# Shaping a nanobody against a phage protein

A histidine on a loop of this bacterial phage protein lies amid the site approached by a nanobody, with aspartates, an isoleucine and leucines around it.

Target sequence: MRKFRKKPVVIEAVQYTRNGLQAEQAAQWCGGDQTDNGCIIHTLEGDHLANYGDWIIKGVNGEFYPCKPDIFAKTYEDA

Starting nanobody: QVQLVESGGGLVQAGGSLRLSCAASGFTLSGYSTYWYRQAPGKEREWVAAILRGEDSERYADSVKGRFTISRDNAKNTVYLQMNSLKPEDTAVYYCNVKRRSYSYTVEDYWGQGTQVTVSA

Here is the predicted structure of the unmutated complex.
Amino acid sequence: MRKFRKKPVVIEAVQYTRNGLQAEQAAQWCGGDQTDNGCIIHTLEGDHLANYGDWIIKGVNGEFYPCKPDIFAKTYEDA
Amino acid sequence: QVQLVESGGGLVQAGGSLRLSCAASGFTLSGYSTYWYRQAPGKEREWVAAILRGEDSERYADSVKGRFTISRDNAKNTVYLQMNSLKPEDTAVYYCNVKRRSYSYTVEDYWGQGTQVTVSA
């Protein structure tokens, strides 16, 4: 088994919150759909709900996906 | 040619039930998330329910939770909205909408023409 190091990247992300304006801007930014339950994120593999408090991440290929806040805190830092 | 056709709307008394259908042609519904929206006169269109592509998880607006059920029949290429315990405030034109992120990374977004639901007191 060969070992590899993942290349470092800077990504854009926004936390999806119950603040109405911020939620609308986040949904517009990711091309998602606002619902009472959170924001629906459209991905190539399937659609996922970003719950309130989740982060919406724009990946290196420009695809959006949700991330739980505890995982986001472990995985990302300010650039 | 992609086409969505809603049917099943009509006039019903409060407390009654209706089942709306959204039949698709020119594509396979299971590859898309399907949404129901409604628009009452003089109001903005509002989201009602969704069945998400992939795991087929169902989501409902708070105002309809427990009363409405969304489902998909893949053999008929049709999504249903079962509406029970109808109220006058459910009166609206109901629209079927399907969405998917395409291989070009844009979101495909198709709408039906709508079906009228009228709930009398």
């Amino acid at each position: 088994m060969r070992k590899f190091r993942k290349k470092p990247v800077v990504i854009e992300a926004v936390q999806y919150t119950r603040n109405g304006l911020q939620a609308e801007q986040a949904a517009q930014w990711c091309g998602g759909d606002q619902t009472d339950n959170g924001c629906i994120i459209h991905t190539l593999e399937g659609d996922h709900l970003a719950n309130y408090g989740d982060w919406i991440i724009k990946g290196v290929n420009g695809e959006f996906y949700p991330c739980k806040p505890d995982i986001f805190a472990k995985t990302y830092e300010d650039a | 040619q992609v086409q969505l056709v809603e049917s099943g709307g009509g006039l019903v008394q409060a407390g009654g039930s209706l089942r709306l259908s959204c039949a698709a042609s020119g594509f396979t519904l299971s590859g898309y998330s399907t949404y129901w929206y409604r628009q009452a006169p003089g109001k903005e269109r509002e989201w009602v329910a969704a069945i998400l592509r992939g795991e087929d998880s169902e989501r409902y607006a708070d105002s309809v939770k427990g009363r409405f059920t969304i489902s998909r029949d893949n053999a008929k290429n049709t999504v249903y909205l079962q509406m029970n315990s109808l109220k006058p405030e459910d009166t609206a034109v109901y629209y079927c909408n399907v969405k998917r992120r395409s291989y070009s990374y844009t979101v495909e977004d198709y709408w039906g023409q709508g079906t009228q639901v009228t709930v009398s007191a």

Every structure and binding outcome below comes from prediction rather than experiment. Residues are numbered sequentially along each chain, not by an antibody scheme. Swaps are always in the binder, and each mutant is built on and compared with the current lead, at first the starting design.

In that design, the binder's Tyr35 (CDR1), Lys99, Arg101 and Val107 (all CDR3) surround target His42. Its CDR2 faces target Ile40, Asp47 and Leu49, while framework Trp47 rests on target Thr35 and Asp36.

## 1. Positions 35, 52, 53 and 105

Tyr35Arg/Leu52Met/Arg53Leu/Tyr105His ranks far lower than the starting design, and no reliable complex emerges. In the lead, Tyr35 hydrogen-bonds to target Asp33 and Leu52 touches target Ile40. Arg53 forms a salt bridge with target Asp47 and hydrogen-bonds to the backbone of target Thr43 and Leu44, which a leucine side chain cannot do. Tyr105 lies against target Leu44. No one swap can be singled out.

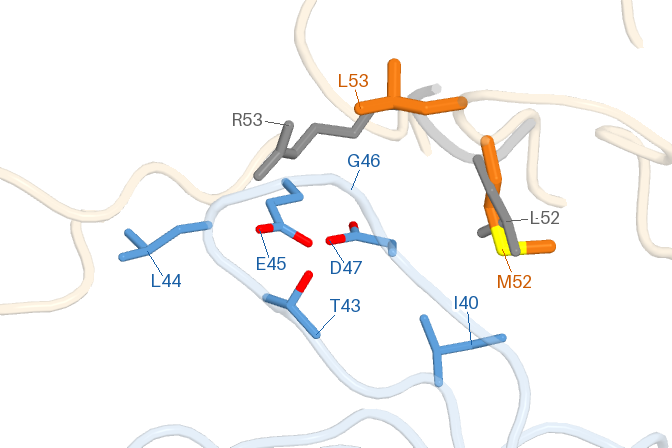
Arg53Leu and Leu52Met are laid onto the earlier pose near target Ile40 and Thr43 to Asp47, with old side chains gray, new ones orange and target residues blue. Each close-up shows one of several predicted models, with close polar atoms joined by dashes; the text goes by what most predictions agree on, which may be fewer bonds.

## 2. Position 35

Tyr35Trp underperforms in silico, leaving the binding mode uncertain. The tyrosine fits against target Asp33, Ile40 and His42, so the larger indole may be too bulky for that space.

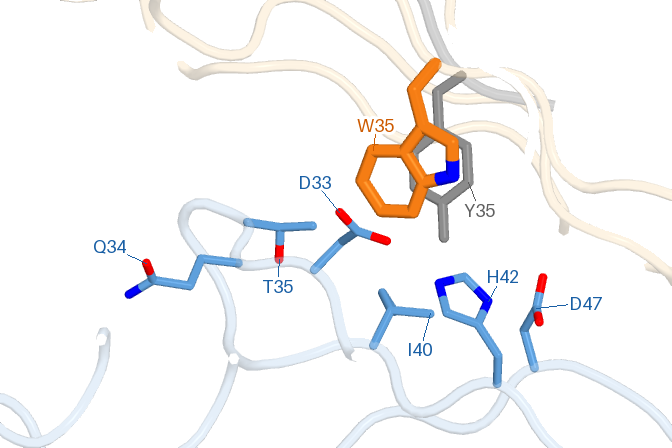
Tyr35Trp is shown with target Asp33, Ile40, His42 and their neighbors.

## 3. Positions 35 and 53

Tyr35Thr/Arg53Ile is predicted to diminish binding and yields no dependable pose. Both new side chains are short and branch close to the backbone. Threonine may not reach the surface Tyr35 covers, and isoleucine has neither the charge nor the hydrogen-bond donors of Arg53. Either could be responsible.

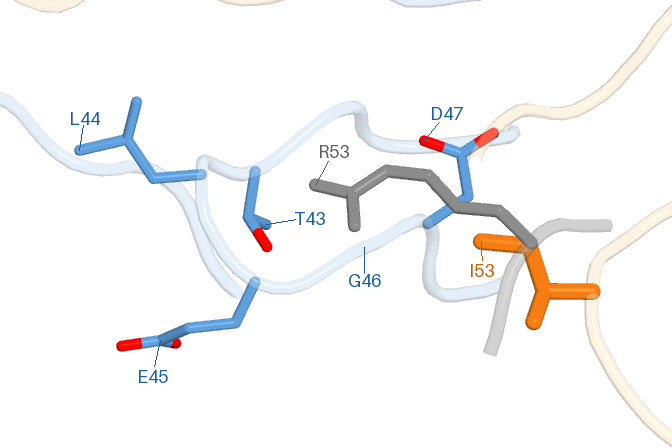
Arg53Ile is shown beside target Thr43 to Asp47.

## 4. Position 59

Arg59His outperforms the starting design in silico and becomes the current lead. This CDR2 residue rests on target Leu49 both before and after the swap, and the binder's Leu52 now reaches target Asp47 and His48 as well. A compact, mostly neutral ring may suit the nonpolar leucine better than a long charged chain, letting CDR2 settle closer.

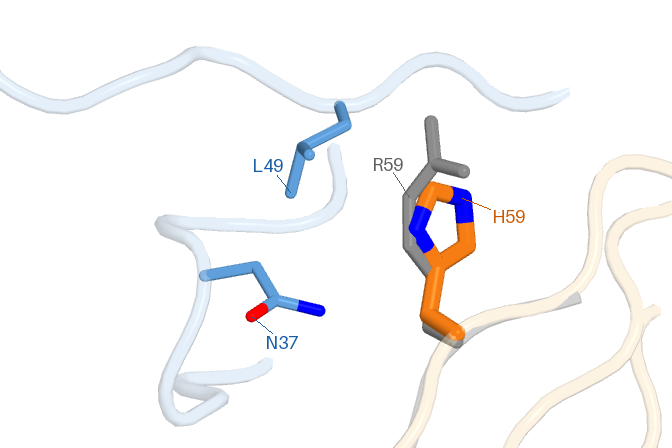
Arg59His is shown with target Asn37 and Leu49.

## 5. Position 102

Ser102Gly leaves predicted binding essentially unchanged, so the lead keeps its serine. Either residue only grazes target Leu44 from CDR3, suggesting that the hydroxyl contributes little. Framework Asp62 also stops packing against target Asp36, at no evident cost.

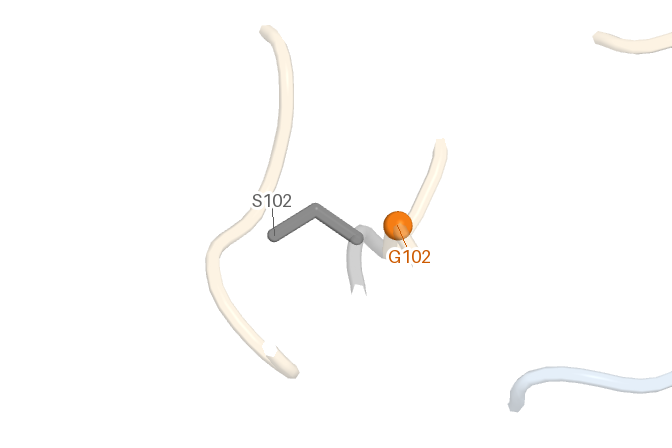
Ser102Gly is shown with no target residue near enough to draw.

## 6. Positions 52 and 99

With Leu52Met/Lys99Pro, predicted binding is much weaker and the complex cannot be modelled with confidence. Leu52 lies against target Ile40, Asp47 and His48, while Lys99 touches target His42 and forms a salt bridge with target Asp33. Proline removes that charge and constrains the CDR3 backbone. It is a plausible culprit, though the more flexible methionine is never tested alone.

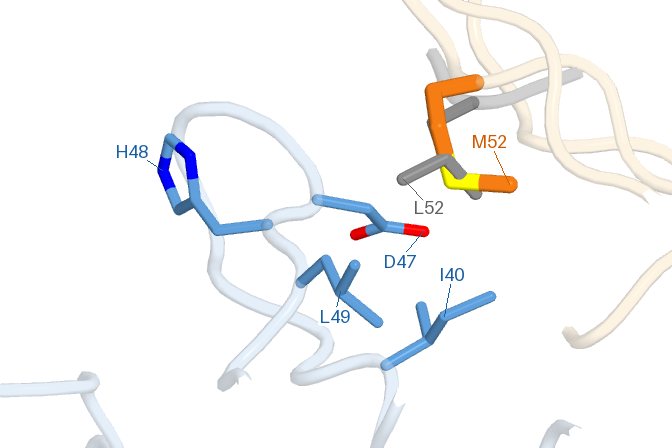
Leu52Met is laid onto the earlier pose beside target Ile40, Asp47, His48 and Leu49.

## 7. Positions 35, 53, 59 and 102

Tyr35Phe/Arg53Lys/His59Asp/Ser102Tyr ranks far below the current lead, with no trustworthy pose. The first two swaps are conservative, keeping a ring at 35 and a positive charge at 53. The others put an acid where histidine meets target Leu49, and a large ring where serine skims target Leu44. These look more disruptive, but the mutant cannot separate them.

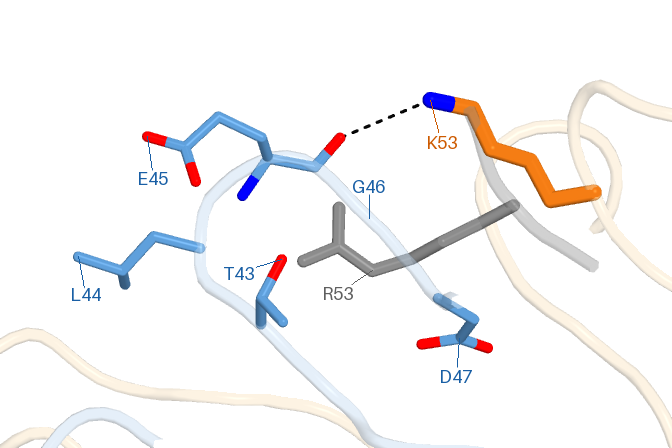
Arg53Lys is shown beside target Thr43 to Asp47.

## 8. Positions 35, 55, 105 and 107

Tyr35Leu/Glu55Arg/Tyr105Phe/Val107Gly underperforms the lead in silico. The binder shifts, and Leu35 retains only target Ile40 from the tyrosine's partners. In the current lead, Tyr105 packs against target Asn61 and Gly62 and hydrogen-bonds to the backbone of the former, while Val107 touches target Gly31 and His42. Neither replacement keeps a stable contact, and CDR2 position 55 has none before or after.

Framework Asp62 also leaves target Asp36. New contacts, including a salt bridge from the binder's Arg101 to target Asp33, apparently do not compensate.

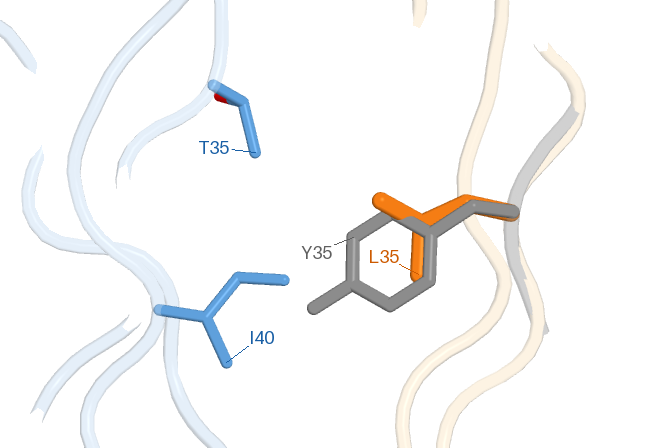
Tyr35Leu is shown near target Thr35 and Ile40, with the old binder laid onto the new pose.

## 9. Position 33

Ser33Glu is predicted to diminish binding sharply, and no convincing complex forms. The CDR1 serine hydrogen-bonds to target Asp47. Glutamate would bring a longer, negatively charged side chain up to that carboxylate, so repulsion and crowding are likely causes.

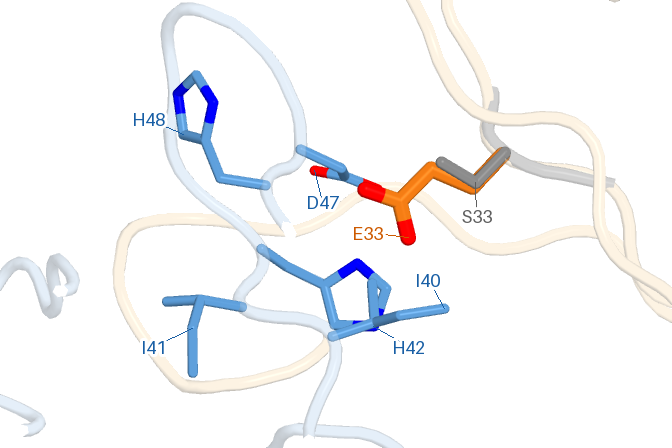
Ser33Glu is laid onto the earlier pose near target Ile40, His42 and Asp47.

## 10. Positions 52, 53, 99 and 101

Leu52Ala/Arg53Val/Lys99His/Arg101Ile ranks much lower, and its placement on the target is uncertain. Alanine strips away most of the Leu52 packing surface. The other swaps replace the basic residues that pair with target Asp47 and Asp33, along with Arg101, which hydrogen-bonds to the backbone of target Cys30 and His42. The cost cannot be divided among them.

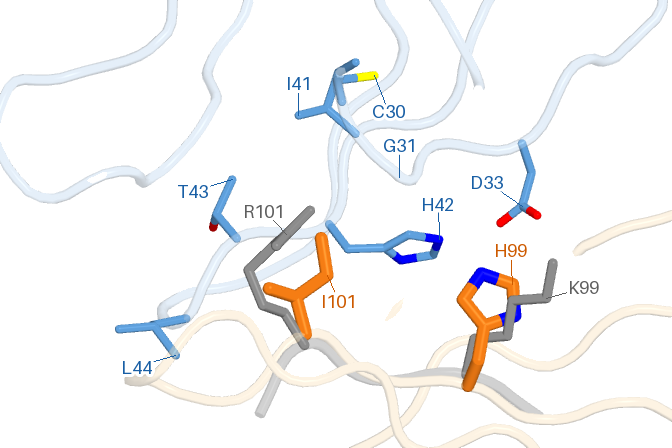
Arg101Ile and Lys99His are laid onto the earlier pose near target Cys30, Asp33 and His42.

## 11. Positions 35 and 105

With Tyr35Phe/Tyr105Asn, predicted binding is stronger, and both swaps pass into the new lead. Phe35 loses the hydrogen bond to target Asp33 but still packs against it and target Ile40 and His42, so the hydroxyl appears dispensable. Asn105 trades the tyrosine's contacts for a hydrogen bond to the backbone of target Gly62. The backbone of framework Tyr60 also gains a hydrogen bond to target Asn37. Credit belongs to the pair.

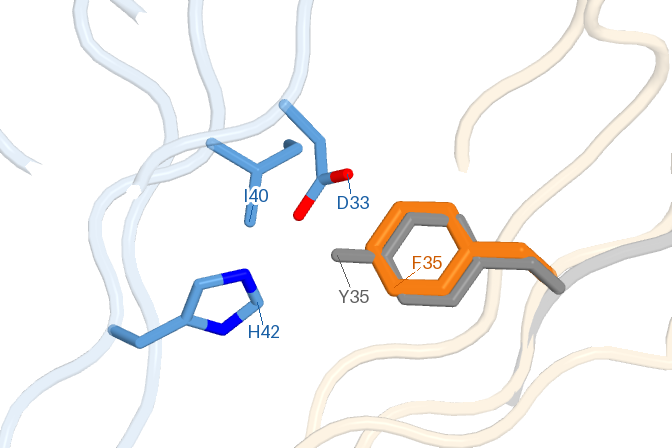
Tyr35Phe is shown with target Asp33, Ile40 and His42.

## 12. Position 105

Asn105Gly ranks lower than the current lead. The hydrogen bond to target Gly62 disappears, and the binder's Val107 loses contact with target Gly31. The asparagine probably helps hold this stretch of CDR3 in place, whereas glycine offers no side chain and more flexibility.

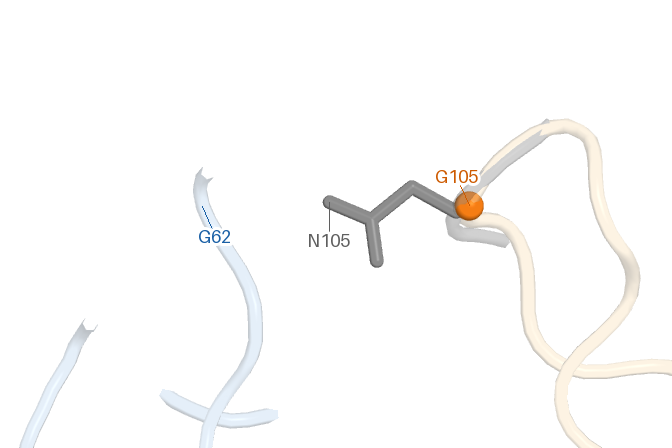
Asn105Gly is shown beside target Gly62.

## 13. Positions 35, 53, 55 and 107

Phe35Leu/Arg53Lys/Glu55Asp/Val107Ile is predicted to boost binding, and the lead takes on all four swaps. Leu35 keeps target Asp33 and Ile40 but gives up target His42. Lys53 preserves the hydrogen bonds to the backbone of target Thr43 and Leu44 while losing the salt bridge to target Asp47, which suggests that the backbone bonds matter more.

Asp55 stays clear of the target. Ile107 covers target Gly31 and His42 with a slightly larger nonpolar group, and the binder's Arg101 now reaches target Phe64. Which swap drives the gain is unresolved, but Leu35 and Lys53, each seen earlier in a lower-ranking mutant, are tolerated in this setting.

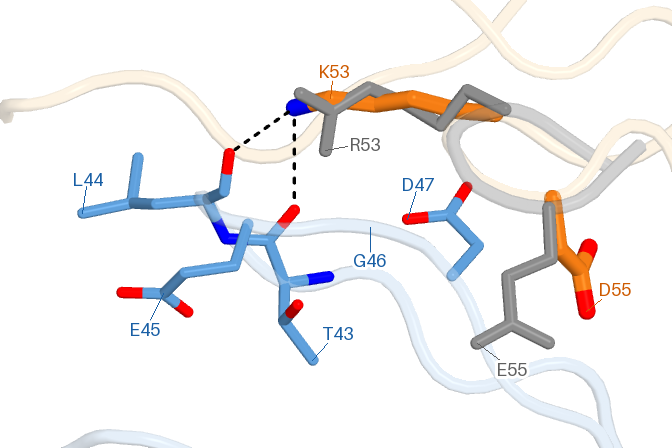
Arg53Lys and Glu55Asp are shown with target Thr43 to Asp47.

## 14. Positions 35, 50, 101 and 105

Leu35Ile/Ala50Ser/Arg101Thr/Asn105Ser underperforms by a wide margin in silico. Ile35 keeps the leucine's partners, and Ser50 in CDR2 only brushes target Ile40, as alanine does. The visible losses are in CDR3. Thr101 lacks the arginine's hydrogen bonds to target Cys30 and His42 and its contact with target Phe64. Ser105 fails to hold target Gly62, and Ile107 slips off target Gly31. Both shortened polar side chains may simply lack the reach.

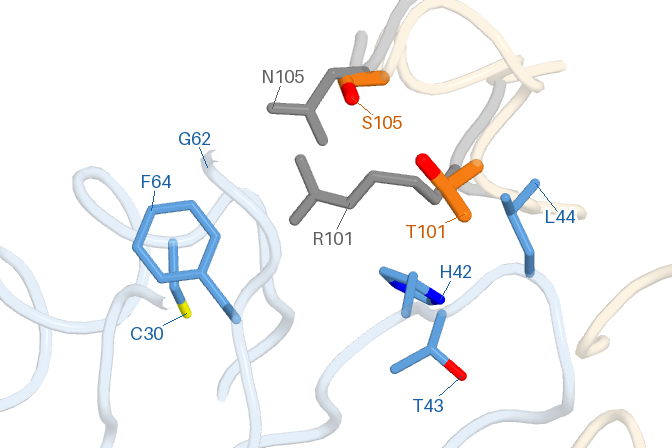
Arg101Thr and Asn105Ser are shown with target Cys30, His42, Gly62, Phe64 and nearby residues.

## 15. Position 107

Ile107Arg makes predicted binding far weaker. The arginine gains a hydrogen bond to the backbone of target Gly31 but abandons target His42. The binder's Leu35 also loses target Asp33, and its Arg101 loses target Leu44 and Phe64. A long cation near Lys99 and Arg101 may unsettle the packing that a compact nonpolar residue supports.

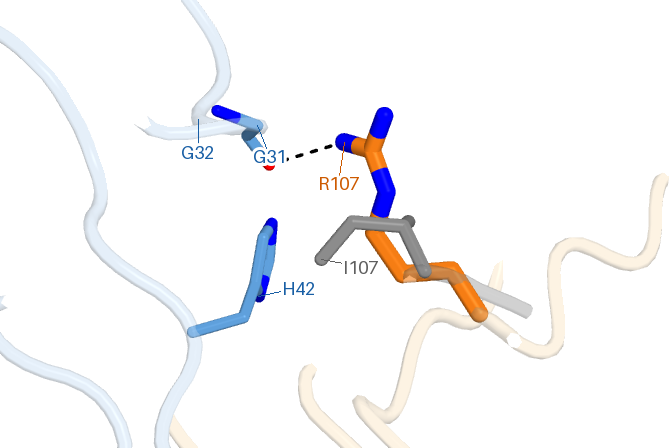
Ile107Arg is shown with target Gly31, Gly32 and His42.

## 16. Positions 33, 97, 99 and 101

Ser33Asn/Asn97Gly/Lys99Met/Arg101Thr ranks far lower and gives no credible pose. Methionine resembles lysine in length but cannot form its salt bridge with target Asp33, and threonine again removes the Arg101 guanidinium. The mutant also enlarges the serine facing target Asp47 and changes Asn97, a CDR3 residue without a lasting target contact. Several of these effects may add up.

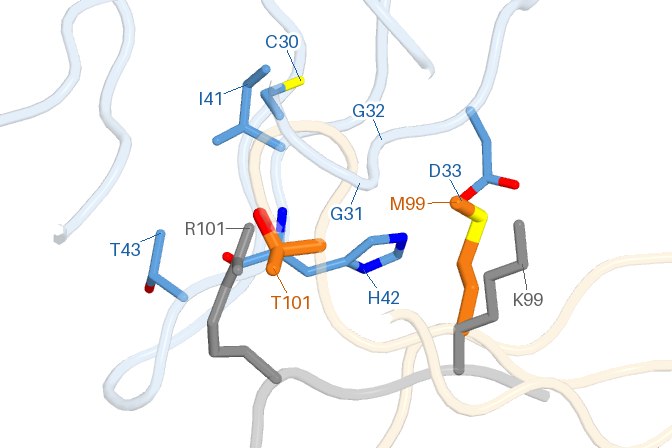
Arg101Thr and Lys99Met are laid onto the earlier pose near target Cys30, Asp33 and His42.

## 17. Positions 52, 99, 103 and 107

Leu52Thr/Lys99Thr/Tyr103Phe/Ile107Leu is predicted to diminish binding greatly, leaving the complex poorly defined. The swaps at 103, which rests on target Leu44, and at 107 are chemically mild. The threonines are more suspect, since one shrinks the nonpolar surface facing target Ile40 and the other removes the charge facing target Asp33. Neither is isolated here.

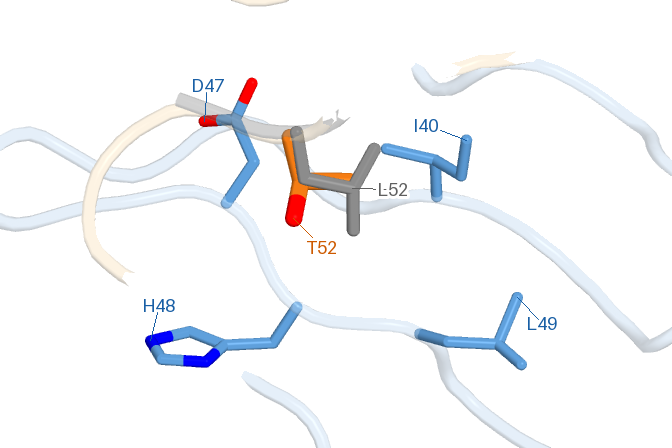
Leu52Thr is shown with target Ile40, Asp47, His48 and Leu49.

## 18. Positions 53, 54, 59 and 103

Lys53Leu/Gly54Leu/His59Asn/Tyr103Arg falls far below the lead in silico. Leu53 still hydrogen-bonds to target Asp47 through its backbone, but the lysine's bonds to target Thr43 and Leu44 are gone. Asn59 no longer holds target Leu49, and Arg103 only skims target Leu44.

Elsewhere, the binder's Leu35, Leu52 and Tyr60 lose target Ile40, His48 and Asn37, respectively. The gains, which include Leu54 packing against target Gly46 and binder Tyr37 hydrogen-bonding to target Asp33, seem too small to offset such scattered losses.

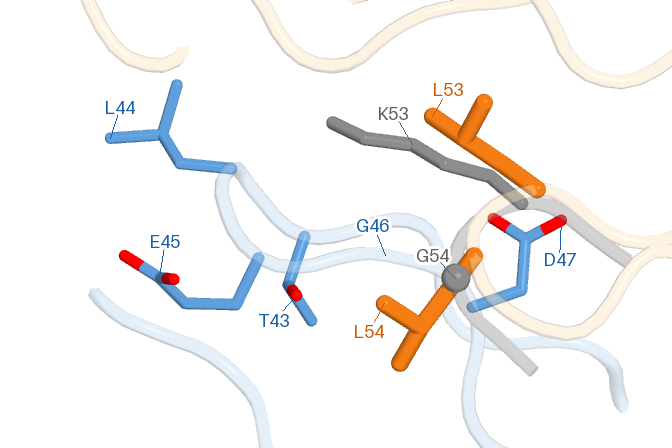
Lys53Leu and Gly54Leu are shown beside target Thr43 to Asp47.

## 19. Position 101

Arg101Tyr ranks much lower than the current lead. The ring still packs against target His42, Thr43 and Leu44, but it misses target Phe64 and makes no hydrogen bonds to the backbone of target Cys30 and His42. The binder's Asn105 releases target Gly62, although its Tyr37 gains a bond to target Asp33. As with threonine here, packing alone seems a poor substitute for a guanidinium that bridges separate parts of the target backbone.

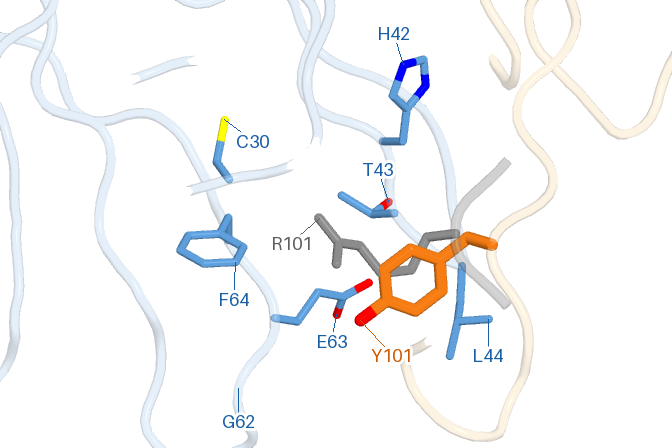
Arg101Tyr is shown with target Cys30, His42, Leu44, Phe64 and their neighbors.

## What the target favors

Mutant 13 is the best design overall. It ranks far higher than the start and has a confidently predicted interface, carrying Tyr35Leu/Arg53Lys/Glu55Asp/Arg59His/Tyr105Asn/Val107Ile.

Final nanobody: QVQLVESGGGLVQAGGSLRLSCAASGFTLSGYSTLWYRQAPGKEREWVAAILKGDDSEHYADSVKGRFTISRDNAKNTVYLQMNSLKPEDTAVYYCNVKRRSYSNTIEDYWGQGTQVTVSA

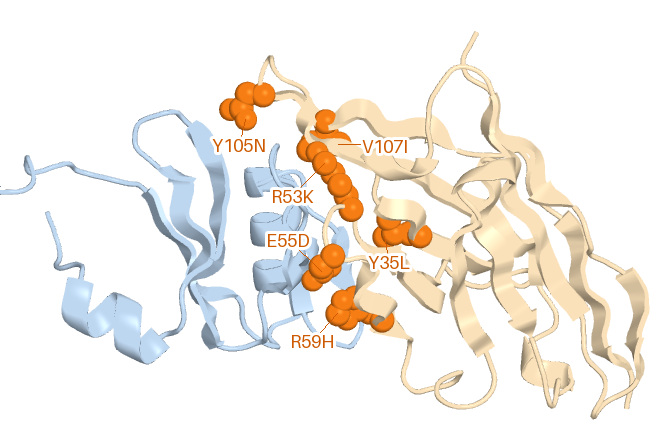
The final complex is shown with the target pale blue, the binder pale orange and side chains that differ from the start as orange spheres.

The predictions favor a binder that hydrogen-bonds to the target's exposed backbone. Arg101 does so at target Cys30 and His42, Asn105 at target Gly62, and lysine or arginine at 53 at target Thr43 and Leu44. Single swaps support the first two directly. The target's acidic residues appear to want a small hydrogen-bond donor at binder position 33, facing Asp47, and a lysine at 99, facing Asp33, although Lys99 is only ever replaced alongside other residues.

Between these polar contacts, the predictions favor moderately sized packing residues: leucine or phenylalanine at 35 and leucine at 52 against target Ile40, histidine at 59 against target Leu49, and isoleucine or valine at 107 against target His42. Positions 55 and 102 contribute little direct contact.

The clearest things to avoid are glutamate at 33, tryptophan at 35, tyrosine at 101, glycine at 105 and arginine at 107, each predicted to weaken binding on its own. Mutants with an aliphatic residue at 53 or an uncharged one at 99 also rank lower every time, though other swaps may share that cost.